# A nanobody against the GT92 domain of At2g41451

Our target was the GT92 domain of At2g41451, a glycosyltransferase-like protein from Arabidopsis thaliana.

Here is its sequence: QTLPWIFYHKVIGVETFYLFVEGTAASPNVSRVLETIPGVNVIYRTRELEEEQAKSRIWNETWLEKFFYKPCNYELFVKQNLNMEMAITMARDAGMDWILHLDTDELVHPSGTREYSLRNLLRDVPADVDEVIFTNYESSVERDDIKEPFTEVSMFKKNFKHLPREVYYGNYKEATRGNPNYFLTYANGKSAARIQDHLRPNGAHRWHNYKTYPNIKELDEAAILHYTYSKFSDLTS

And here is the nanobody we started with: QLQLVESGGGLVQAGGSMRLSCAASRNIIAYLIGWHRQAPGKQRELVAKIKNENTSYADSVKGRFTISRDNTKNTVYLQMNSLKVEDTAVYYCAALDIWRSKVYWGQGTQVTVSS

The two are predicted to dock like this:
């Protein structure tokens, strides 16, 4: 799924990718292929990487600190923010203007642009805007035999941000395993930030700045298509 | 994979001092380090922990024990002052690898405080 994801985003204008890989994605057969793609930079999770991340500006910050001792899902949150932090430096050194954090099950969908181009969209963002938010749409699984979700899933629903929590939580309580915040992450979307001095991660979905409050704009011209469930059985488990 | 070796334990009189050392087999900057102890017939309990310069202590040892680290020597220390008989226990060094959700333990070192 990573190759289709990369080429899709290349087509809409993403020049440079920083892929933080571990586990099976770090195997030589997979990672060597990724490294051959122009603009793709593969970063392996090694002890050296973890030592550098432990020296980062955000390592001891209060908003991140509380997640270091939590199980499972919170370790991913810590990893994501530390990866985003390192990516700022790499993207700045490579001369990039914008940085965006995406999961590999998400596509940026610039449907409101004349050229279907994220590059053109971001170029036209006024210079005083520091961060743009892309709202999310969640895939709707119509069949249980889907193998290529990026090409086979065509139905999406607007996120549940406008619904009372009791309504959406109650309707899906078994699937959420009693987590009232299960669907809140699906309302967050993602954002791109203009690379600038003092830029920092602000959770896995946003960016902030140590010195200034960022000027943030939600764009109607693009959205995030989130493919969380590739088949109906994954949803009901 | 990560090996931890405690040293510095032994017999000490009440009111005395002792310093424990935990030598790691590799760089520990990215690990969350703590000292635990287990008295006979009791559950293992956290005594002190350190993350970079941030330290935390159990109420029973605050003001008497100090945790510190020397990253150039891959070593964590527990300075124990004003020791009490109830501090008698096996003391264990522990290192938490948050990225793999794994805790590495040392073999332990005996501290015996005599009245």
């Amino acid at each position: 799924q990573t190759l289709p994801w990369i080429f899709y985003h290349k087509v809409i204008g993403v020049e440079t990718f920083y892929l933080f890989v571990e586990g099976t994605a770090a195997s030589p057969n997979v990672s060597r292929v990724l490294e051959t793609i122009p603009g793709v930079n593969v970063i392996y999770r090694t002890r050296e990487l973890e030592e550098e991340q432990a020296k980062s500006r955000i390592w001891n910050e209060t908003w991140l600190e509380k997640f270091f001792y939590k199980p499972c899902n919170y370790e991913l949150f810590v990893k994501q923010n530390l990866n985003m932090e390192m990516a700022i430096t790499m993207a700045r050194d490579a001369g990039m203007d914008w940085i965006l954090h995406l999961d590999t099950d998400e596509l940026v969908h610039p449907s409101g642009t004349r050229e279907y181009s994220l590059r053109n969209l971001l170029r036209d963002v006024p210079a005083d805007v520091d961060e743009v938010i892309f709202t999310n749409y969640e895939s709707s699984v119509e069949r249980d035999d889907i193998k290529e979700p990026f090409t086979e899933v065509s139905m999406f629903k607007k996120n549940f941000k406008h619904l009372p929590r009791e309504v959406y939580y109650g309707n899906y309580k078994e699937a959420t395993r009693g987590n009232p915040n299960y669907f809140l992450t699906y309302a967050n979307g993602k954002s791109a930030a203009r690379i600038q001095d003092h830029l920092r991660p602000n959770g896995a979905h946003r960016w902030h700045n140590y010195k200034t409050y960022p000027n943030i704009k939600e764009l109607d011209e693009a959205a995030i298509l989130h493919y969380t469930y590739s088949k109906f059985s994954d949803l009901t488990s | 994979q990560l090996q931890l070796v405690e040293s510095g334990g032994g017999l000490v009189q009440a009111g005395g001092s002792m310093r424990l050392s935990c030598a790691a087999s590799r760089n520990i900057i990215a690990y969350l380090i703590g000292w635990h102890r287990q008295a006979p017939g009791k559950q293992r309990e956290l005594v002190a922990k350190i993350k970079n310069e941030n330290t935390s202590y159990a109420d029973s040892v605050k003001g008497r024990f100090t945790i510190s680290r020397d990253n150039t020597k891959n070593t964590v220390y527990l300075q124990m002052n004003s020791l009490k008989v109830e501090d008698t226990a096996v003391y264990y060094c522990a290192a938490l690898d948050i990225w793999r959700s794994k805790v590495y333990w040392g073999q332990g070192t005996q501290v015996t405080v005599s009245s």

The site was mostly helical, taking in target residues R47 to K55, then E65, F68 and Y69, and on to E75, K79 and L82. Loops supplied R45, W59 and N60. I'll number each chain sequentially, rather than by an antibody scheme, and every substitution belongs to the binder.

All structures and binding outcomes here were computer predictions, not measurements. Each mutant was built on the best design so far, the current lead, and compared with it.

## CDR3 at positions 99 and 100

We began with W99→R. The tryptophan had rested against target R45, E50, W59 and K79. Relative to the starting design, this mutant was predicted to bind worse. It could not be placed reliably on the target, so I can only suggest that a positive charge was unwelcome beside target R45 and K79.

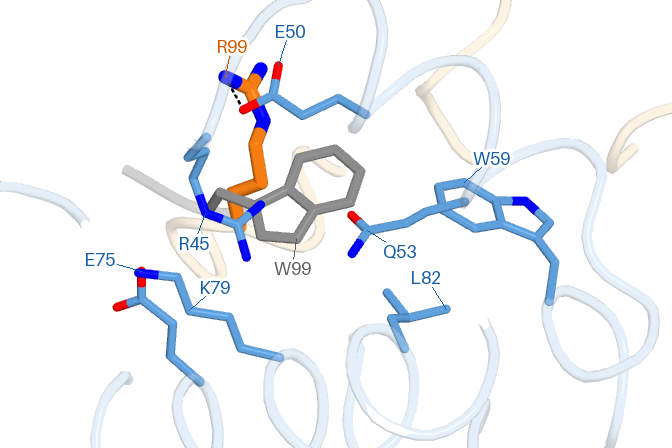
W99→R, with the old side chain in gray, the new one in orange, and target residues including R45, E50, W59 and K79 in blue. Only one of the repeated predictions is pictured each time, with dashes for its possible hydrogen bonds; some don't hold up in repeat predictions, and the text doesn't count them.

Next came W99→N, putting a small amide among those same neighbors. The computed effect on binding was a reduction, again without a dependable structure. Asparagine probably offered too little surface to replace the ring.

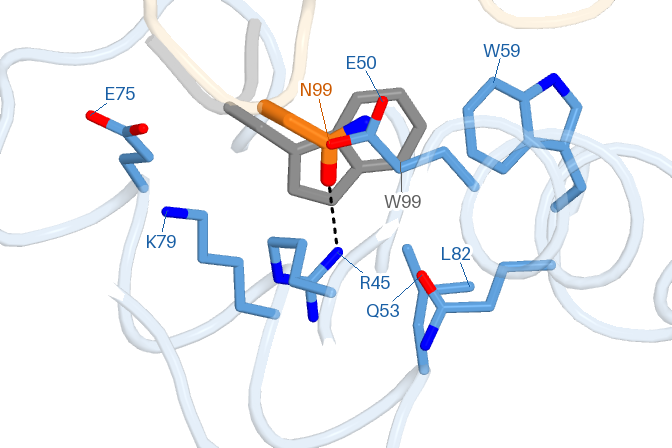
W99→N near target R45, E50, W59 and K79.

What about W99→F, a smaller aromatic in that spot? This form was predicted to grip the target more tightly, and it became the current lead. Phenylalanine kept the tryptophan's partners, added target L82, and hydrogen-bonded through its backbone to target K79. Elsewhere, binder K49 gained a hydrogen bond to target Y69. The compact ring apparently sat more comfortably.

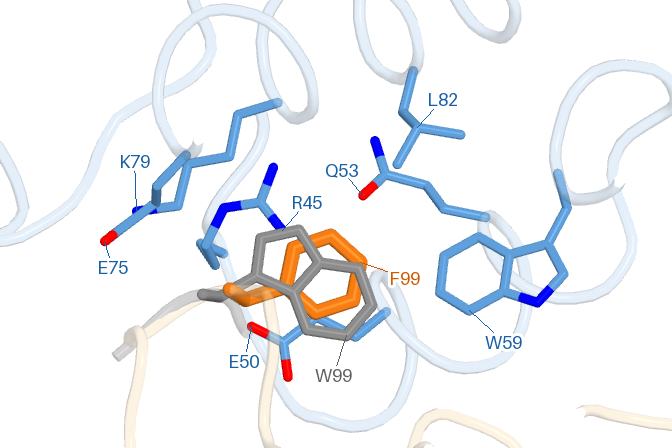
W99→F among target R45, E50, W59, K79 and L82.

Next door, R100→N replaced an arginine that formed a salt bridge with target E50 but lay near the positive target R47. For predicted binding, this was harmful. Asparagine only grazed target E75, and binder Y31 and K49 lost their hydrogen bonds to the target. The salt bridge was probably worth more than any relief from repulsion.

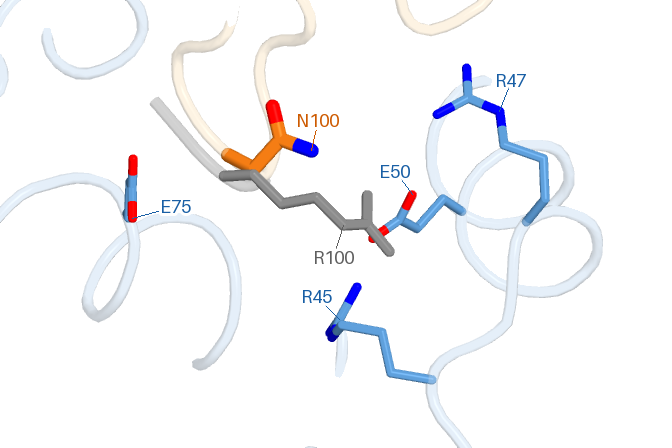
R100→N beside target R47, E50 and E75.

## CDR2 and target N60 and E65

K51→Q changed a lysine that lay against target W59, E65 and F68, hydrogen-bonded to N60 and the W59 backbone, and paired with E65's charge. Its modelled influence on binding was about neutral, so the lysine stayed. Glutamine touched and hydrogen-bonded to target E65 and Y69, perhaps making up for what was lost.

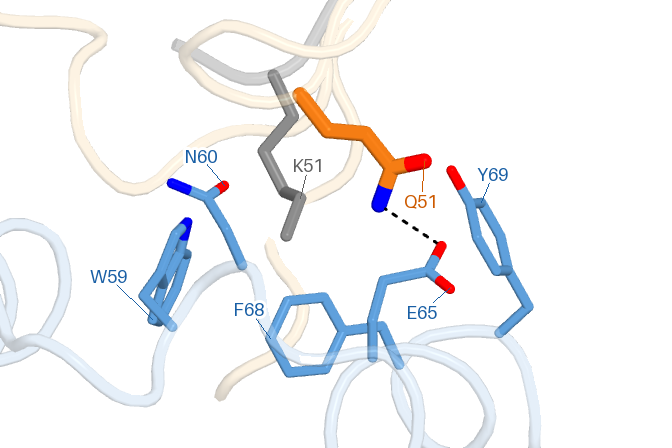
K51→Q with target W59, N60, E65 and Y69.

Then we had N54→R with V103→L. The asparagine had just brushed target N60, and the valine had no lasting contact. The pair made a roughly equivalent binder in the prediction and was not kept. Arginine gained a salt bridge to target E65 and a hydrogen bond to the N60 backbone, while the leucine stayed unengaged. Binder L32 lost target F68 and binder K49 lost its bond to target Y69, which may have cancelled the gain.

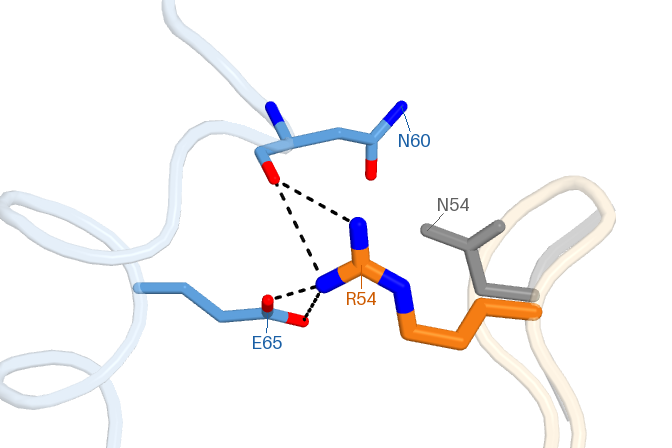
N54→R beside target N60 and E65.

## CDR1 with the other loops

The next mutant combined I29→N, F99→Y and R100→Y. The isoleucine had leaned on target E51 and K55, the phenylalanine had occupied the patch around target W59 and K79, and the arginine had paired with target E50. Relative to the current lead, it was expected to bind worse. No trustworthy arrangement emerged. Losing the salt bridge may have contributed, but I can't separate the three substitutions.

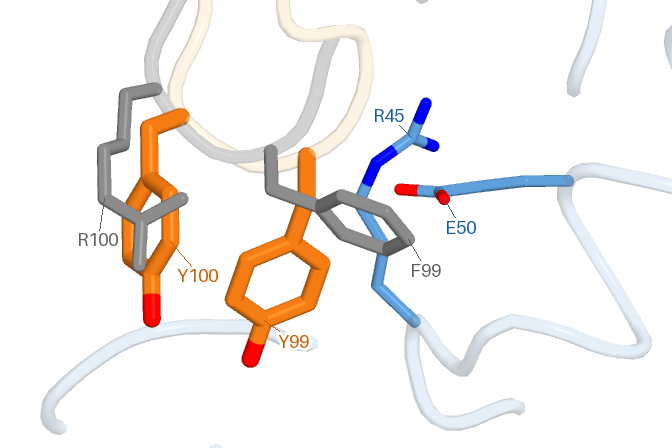
F99→Y and R100→Y near target R45 and E50, with the old binder laid onto the new pose.

Within CDR1 came A30→T, Y31→L and L32→I. The alanine had touched target E50, the tyrosine had hydrogen-bonded to target R47, and the leucine had met target F68 and Y69. The predicted effect was an improvement, and all three were carried forward. Threonine also reached target E51 and A54, isoleucine kept both aromatic partners, and L31 made no steady contact. Binder D97 lost its salt bridge to target R47, so the contacts don't readily explain the gain.

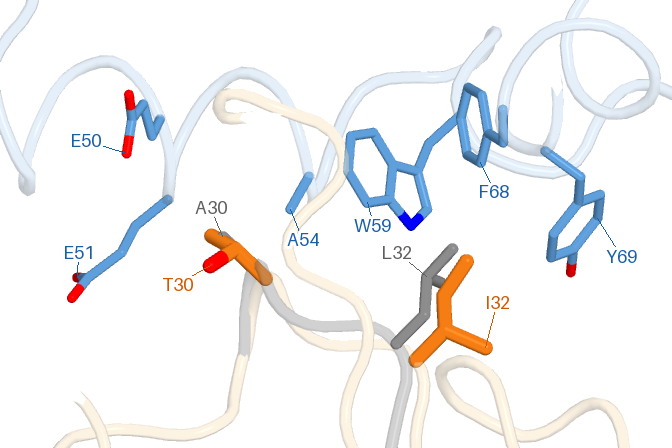
A30→T and L32→I with target E50, E51, A54, F68 and Y69.

Now consider I33→L, K51→A and F99→W. The isoleucine had no regular partner, the lysine had engaged target W59, N60, E65 and F68, and the phenylalanine's patch by now included target Q53. This form was computed to hold on about as tightly, leaving the current lead in place. The binder shifted: A51 touched target W59, W99 lost it, and L33 skimmed target F68. New contacts from binder H36 to target F68 and Y69 may have compensated.

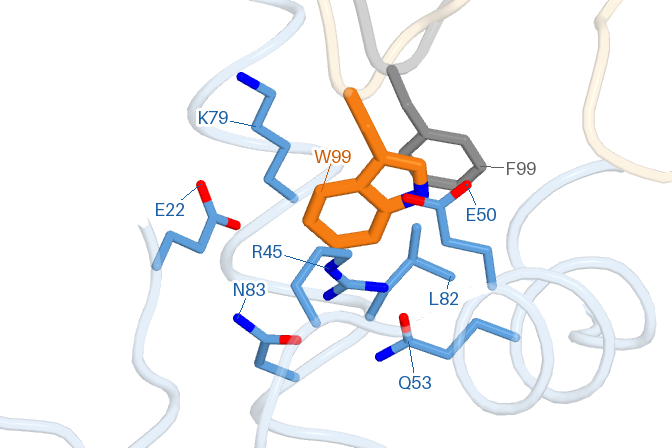
F99→W among target R45, E50, Q53, K79 and L82.

I29→M, T30→M and K51→L followed. The isoleucine had lightly touched target E51 and A54, the threonine had rested on those and E50, and the lysine had hydrogen-bonded to target W59 and N60. For predicted binding, the combination was very harmful. It gave no credible docked structure. Perhaps these greasy side chains suited their largely polar surroundings poorly.

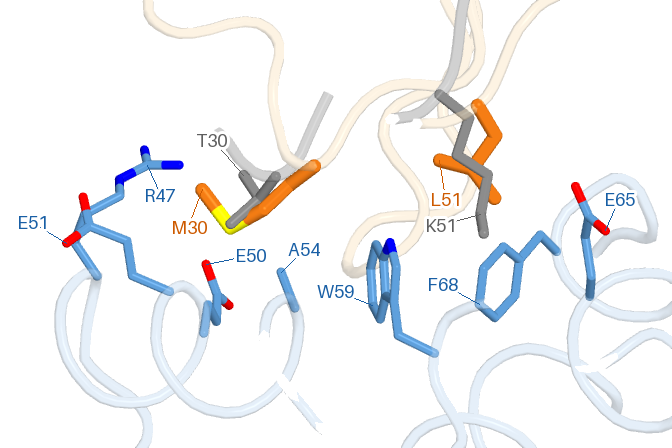
K51→L and T30→M near target E50, E51, W59 and E65.

I32→A and N54→T changed the isoleucine on target F68 and Y69 and the asparagine at the edge of target N60. Together they disfavored modelled binding. Alanine kept only Y69, while threonine remained just within reach of N60. Reduced cover of the aromatic pair was a plausible cause, though binder F99 also lost its backbone bond to target K79.

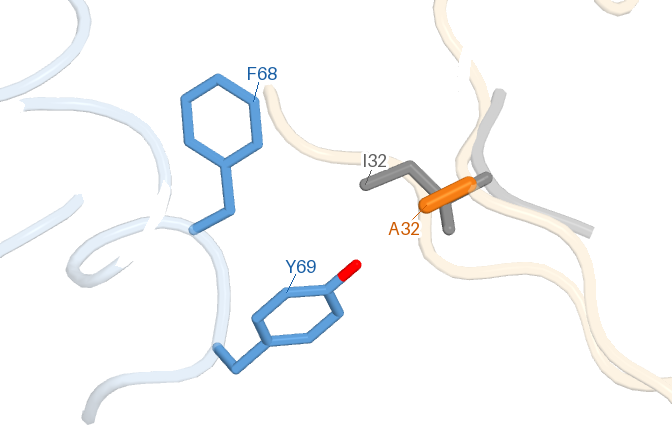
I32→A against target F68 and Y69.

## Around target E50

F99→W then appeared alone, where phenylalanine had contacted target R45, E50, Q53, W59, K79 and L82. Relative to the current lead, it made a poorer predicted binder. Tryptophan hydrogen-bonded to target Q53 but lost L82. That matched the earlier comparison of these rings and suggested again that the smaller one fitted better.

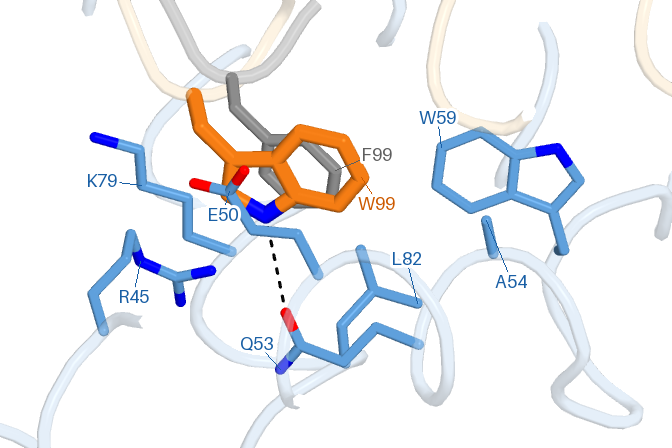
F99→W with target E50, Q53, W59, K79 and L82.

T30→A trimmed the threonine lying on target E50, E51 and A54. This mutant was predicted to bind slightly better and became the current lead. Alanine touched only E50, so the threonine's extra reach had apparently bought nothing. The earlier CDR1 gain therefore probably came from position 31, position 32 or both.

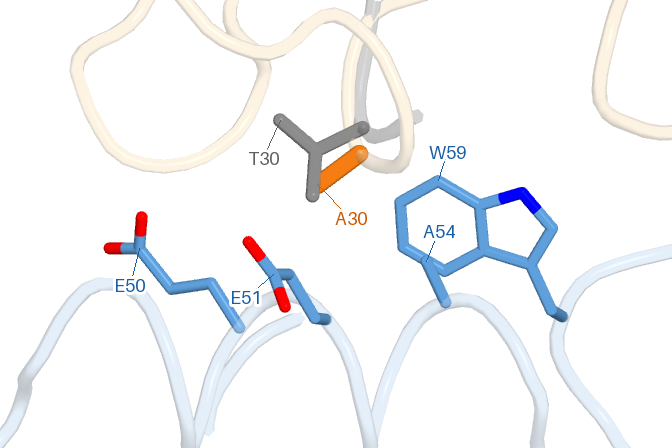
T30→A beside target E50, E51 and A54.

Next, I32→F and F99→R replaced the isoleucine on target F68 and Y69 and the ring beside target R45, E50 and K79. The computed effect was a large reduction in binding, with no reliable structure to inspect. Arginine at 99 had already fared badly alone, making it a likely contributor, but the bulkier residue at 32 could have added to the damage.

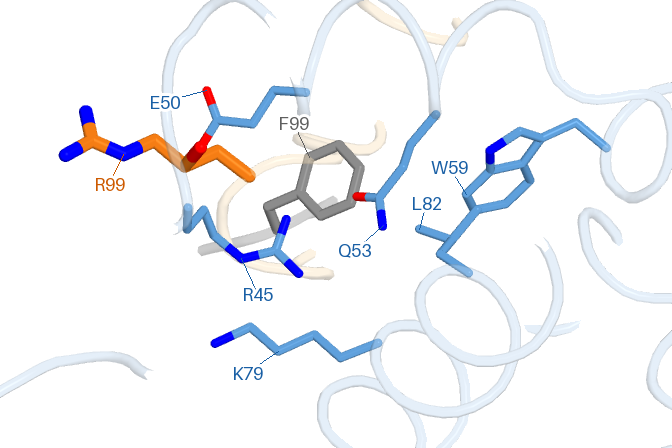
F99→R among target R45, E50, W59 and K79.

A30→T, N54→R and L96→G came together. The alanine had touched target E50, the asparagine had by now hydrogen-bonded to target N60, and the leucine had covered target Y69. This form was predicted to grip less tightly. Threonine added target E51 and arginine bridged to target E65, but glycine left Y69, and binder K49 lost its bond there. Uncovering that tyrosine may have hurt, although this was not tested alone.

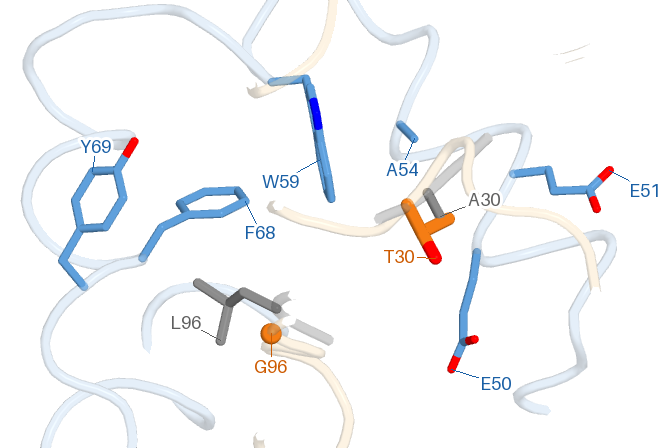
A30→T and L96→G with target E50, E51, F68 and Y69.

Another mutant made A30→T and N54→R, at those same contacts with target E50 and N60, alongside I33→L at a position with no stable contact. For modelled binding, this was harmful. Threonine reached target E51 and A54, arginine paired with target E65, and L33 stayed out of contact. These contacts don't explain the loss, though threonine at 30 had already looked slightly unfavorable.

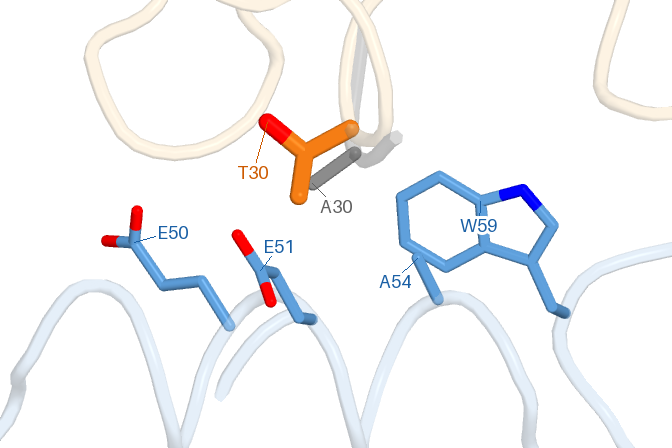
A30→T near target E50, E51 and A54.

## CDR2 and the target's W59 loop

K51→H and S101→N replaced the lysine engaging target W59, N60, E65 and F68 and the serine hydrogen-bonded to target E75. The pair was predicted to disfavor binding. Asparagine preserved the E75 bond, and histidine hydrogen-bonded to W59 and E65, but the N60 bond and the salt bridge went. Glutamine had done without those too, so they were probably not the whole explanation.

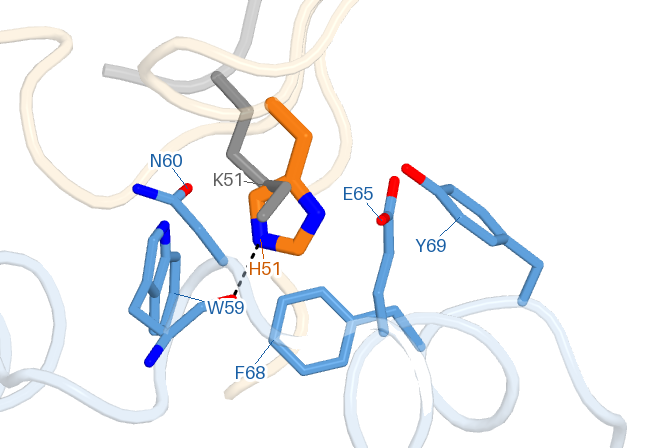
K51→H among target W59, N60, E65 and F68.

Then came A30→T, I33→L and K51→P, changing the alanine on target E50, the unengaged isoleucine and that same lysine. Relative to the current lead, they made a poorer binder by computation. Threonine again spread to target E51 and A54, L33 found no partner, and proline retained only packing against target E65. The first two substitutions had featured in an earlier loss, so we couldn't simply blame proline.

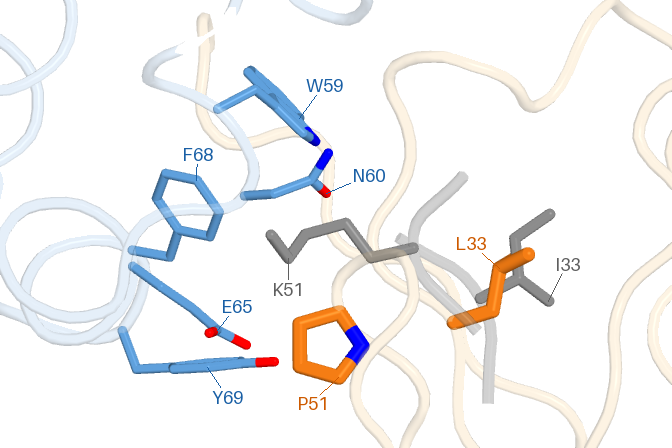
K51→P and I33→L with target W59, E65, F68 and Y69.

K51→P was also paired with E53→G, replacing the well-connected lysine and a glutamate with no persistent target contact. This mutant was predicted to bind better than the current lead, and both substitutions were kept. Proline only skimmed target W59, N60, E65 and Y69, and glycine brushed N60. Meanwhile binder K49 settled against target Y69, and binder N54 hydrogen-bonded to the target N60 backbone. A rigid proline and a flexible glycine may have reshaped the loop, and removing an acid may have suited the region around target E65. Neither substitution could take the credit alone.

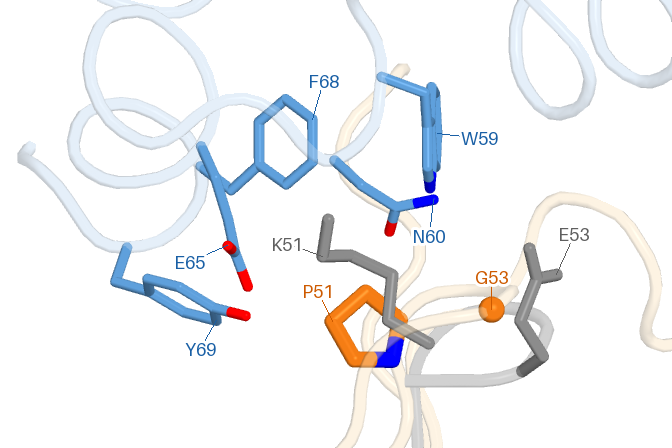
K51→P and E53→G near target W59, N60, E65 and Y69.

## The whole interface

That mutant was the best overall, carrying Y31→L, L32→I, K51→P, E53→G and W99→F. It was predicted to bind far better than the start, with moderate confidence in the modelled interface.

Here is its sequence: QLQLVESGGGLVQAGGSMRLSCAASRNIIALIIGWHRQAPGKQRELVAKIPNGNTSYADSVKGRFTISRDNTKNTVYLQMNSLKVEDTAVYYCAALDIFRSKVYWGQGTQVTVSS

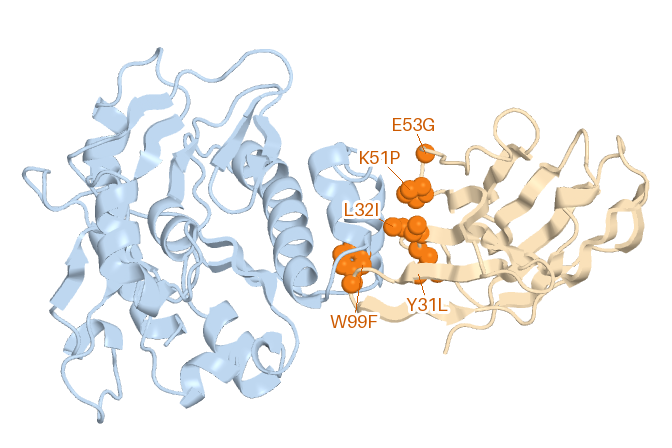
The final complex, with the target in pale blue, the binder in pale orange and side chains that differ from the start as orange spheres.

So what did this target want? Most clearly, the predictions favored phenylalanine at binder position 99, against target R45, E50, Q53, W59, K79 and L82. Beside it they favored arginine at 100, paired with target E50, and the best design retained serine at 101 for target E75. Aliphatic binder residues I32, L96 and I98 covered the target's aromatic W59, F68 and Y69, while binder I29 and a small alanine at 30 met the helix bearing target E50 and E51. In CDR2, the predictions favored proline at 51 together with glycine at 53, even at the cost of the lysine's bonds.

They argued against arginine, asparagine or tryptophan at 99, and against giving up the arginine at 100. Less certainly, since the substitutions came in groups, they disfavored shrinking 32 or 96, and combining methionines at 29 and 30 with leucine at 51. And extra contacts alone were not enough: arginine at 54 made its salt bridge every time, yet no mutant carrying it improved predicted binding.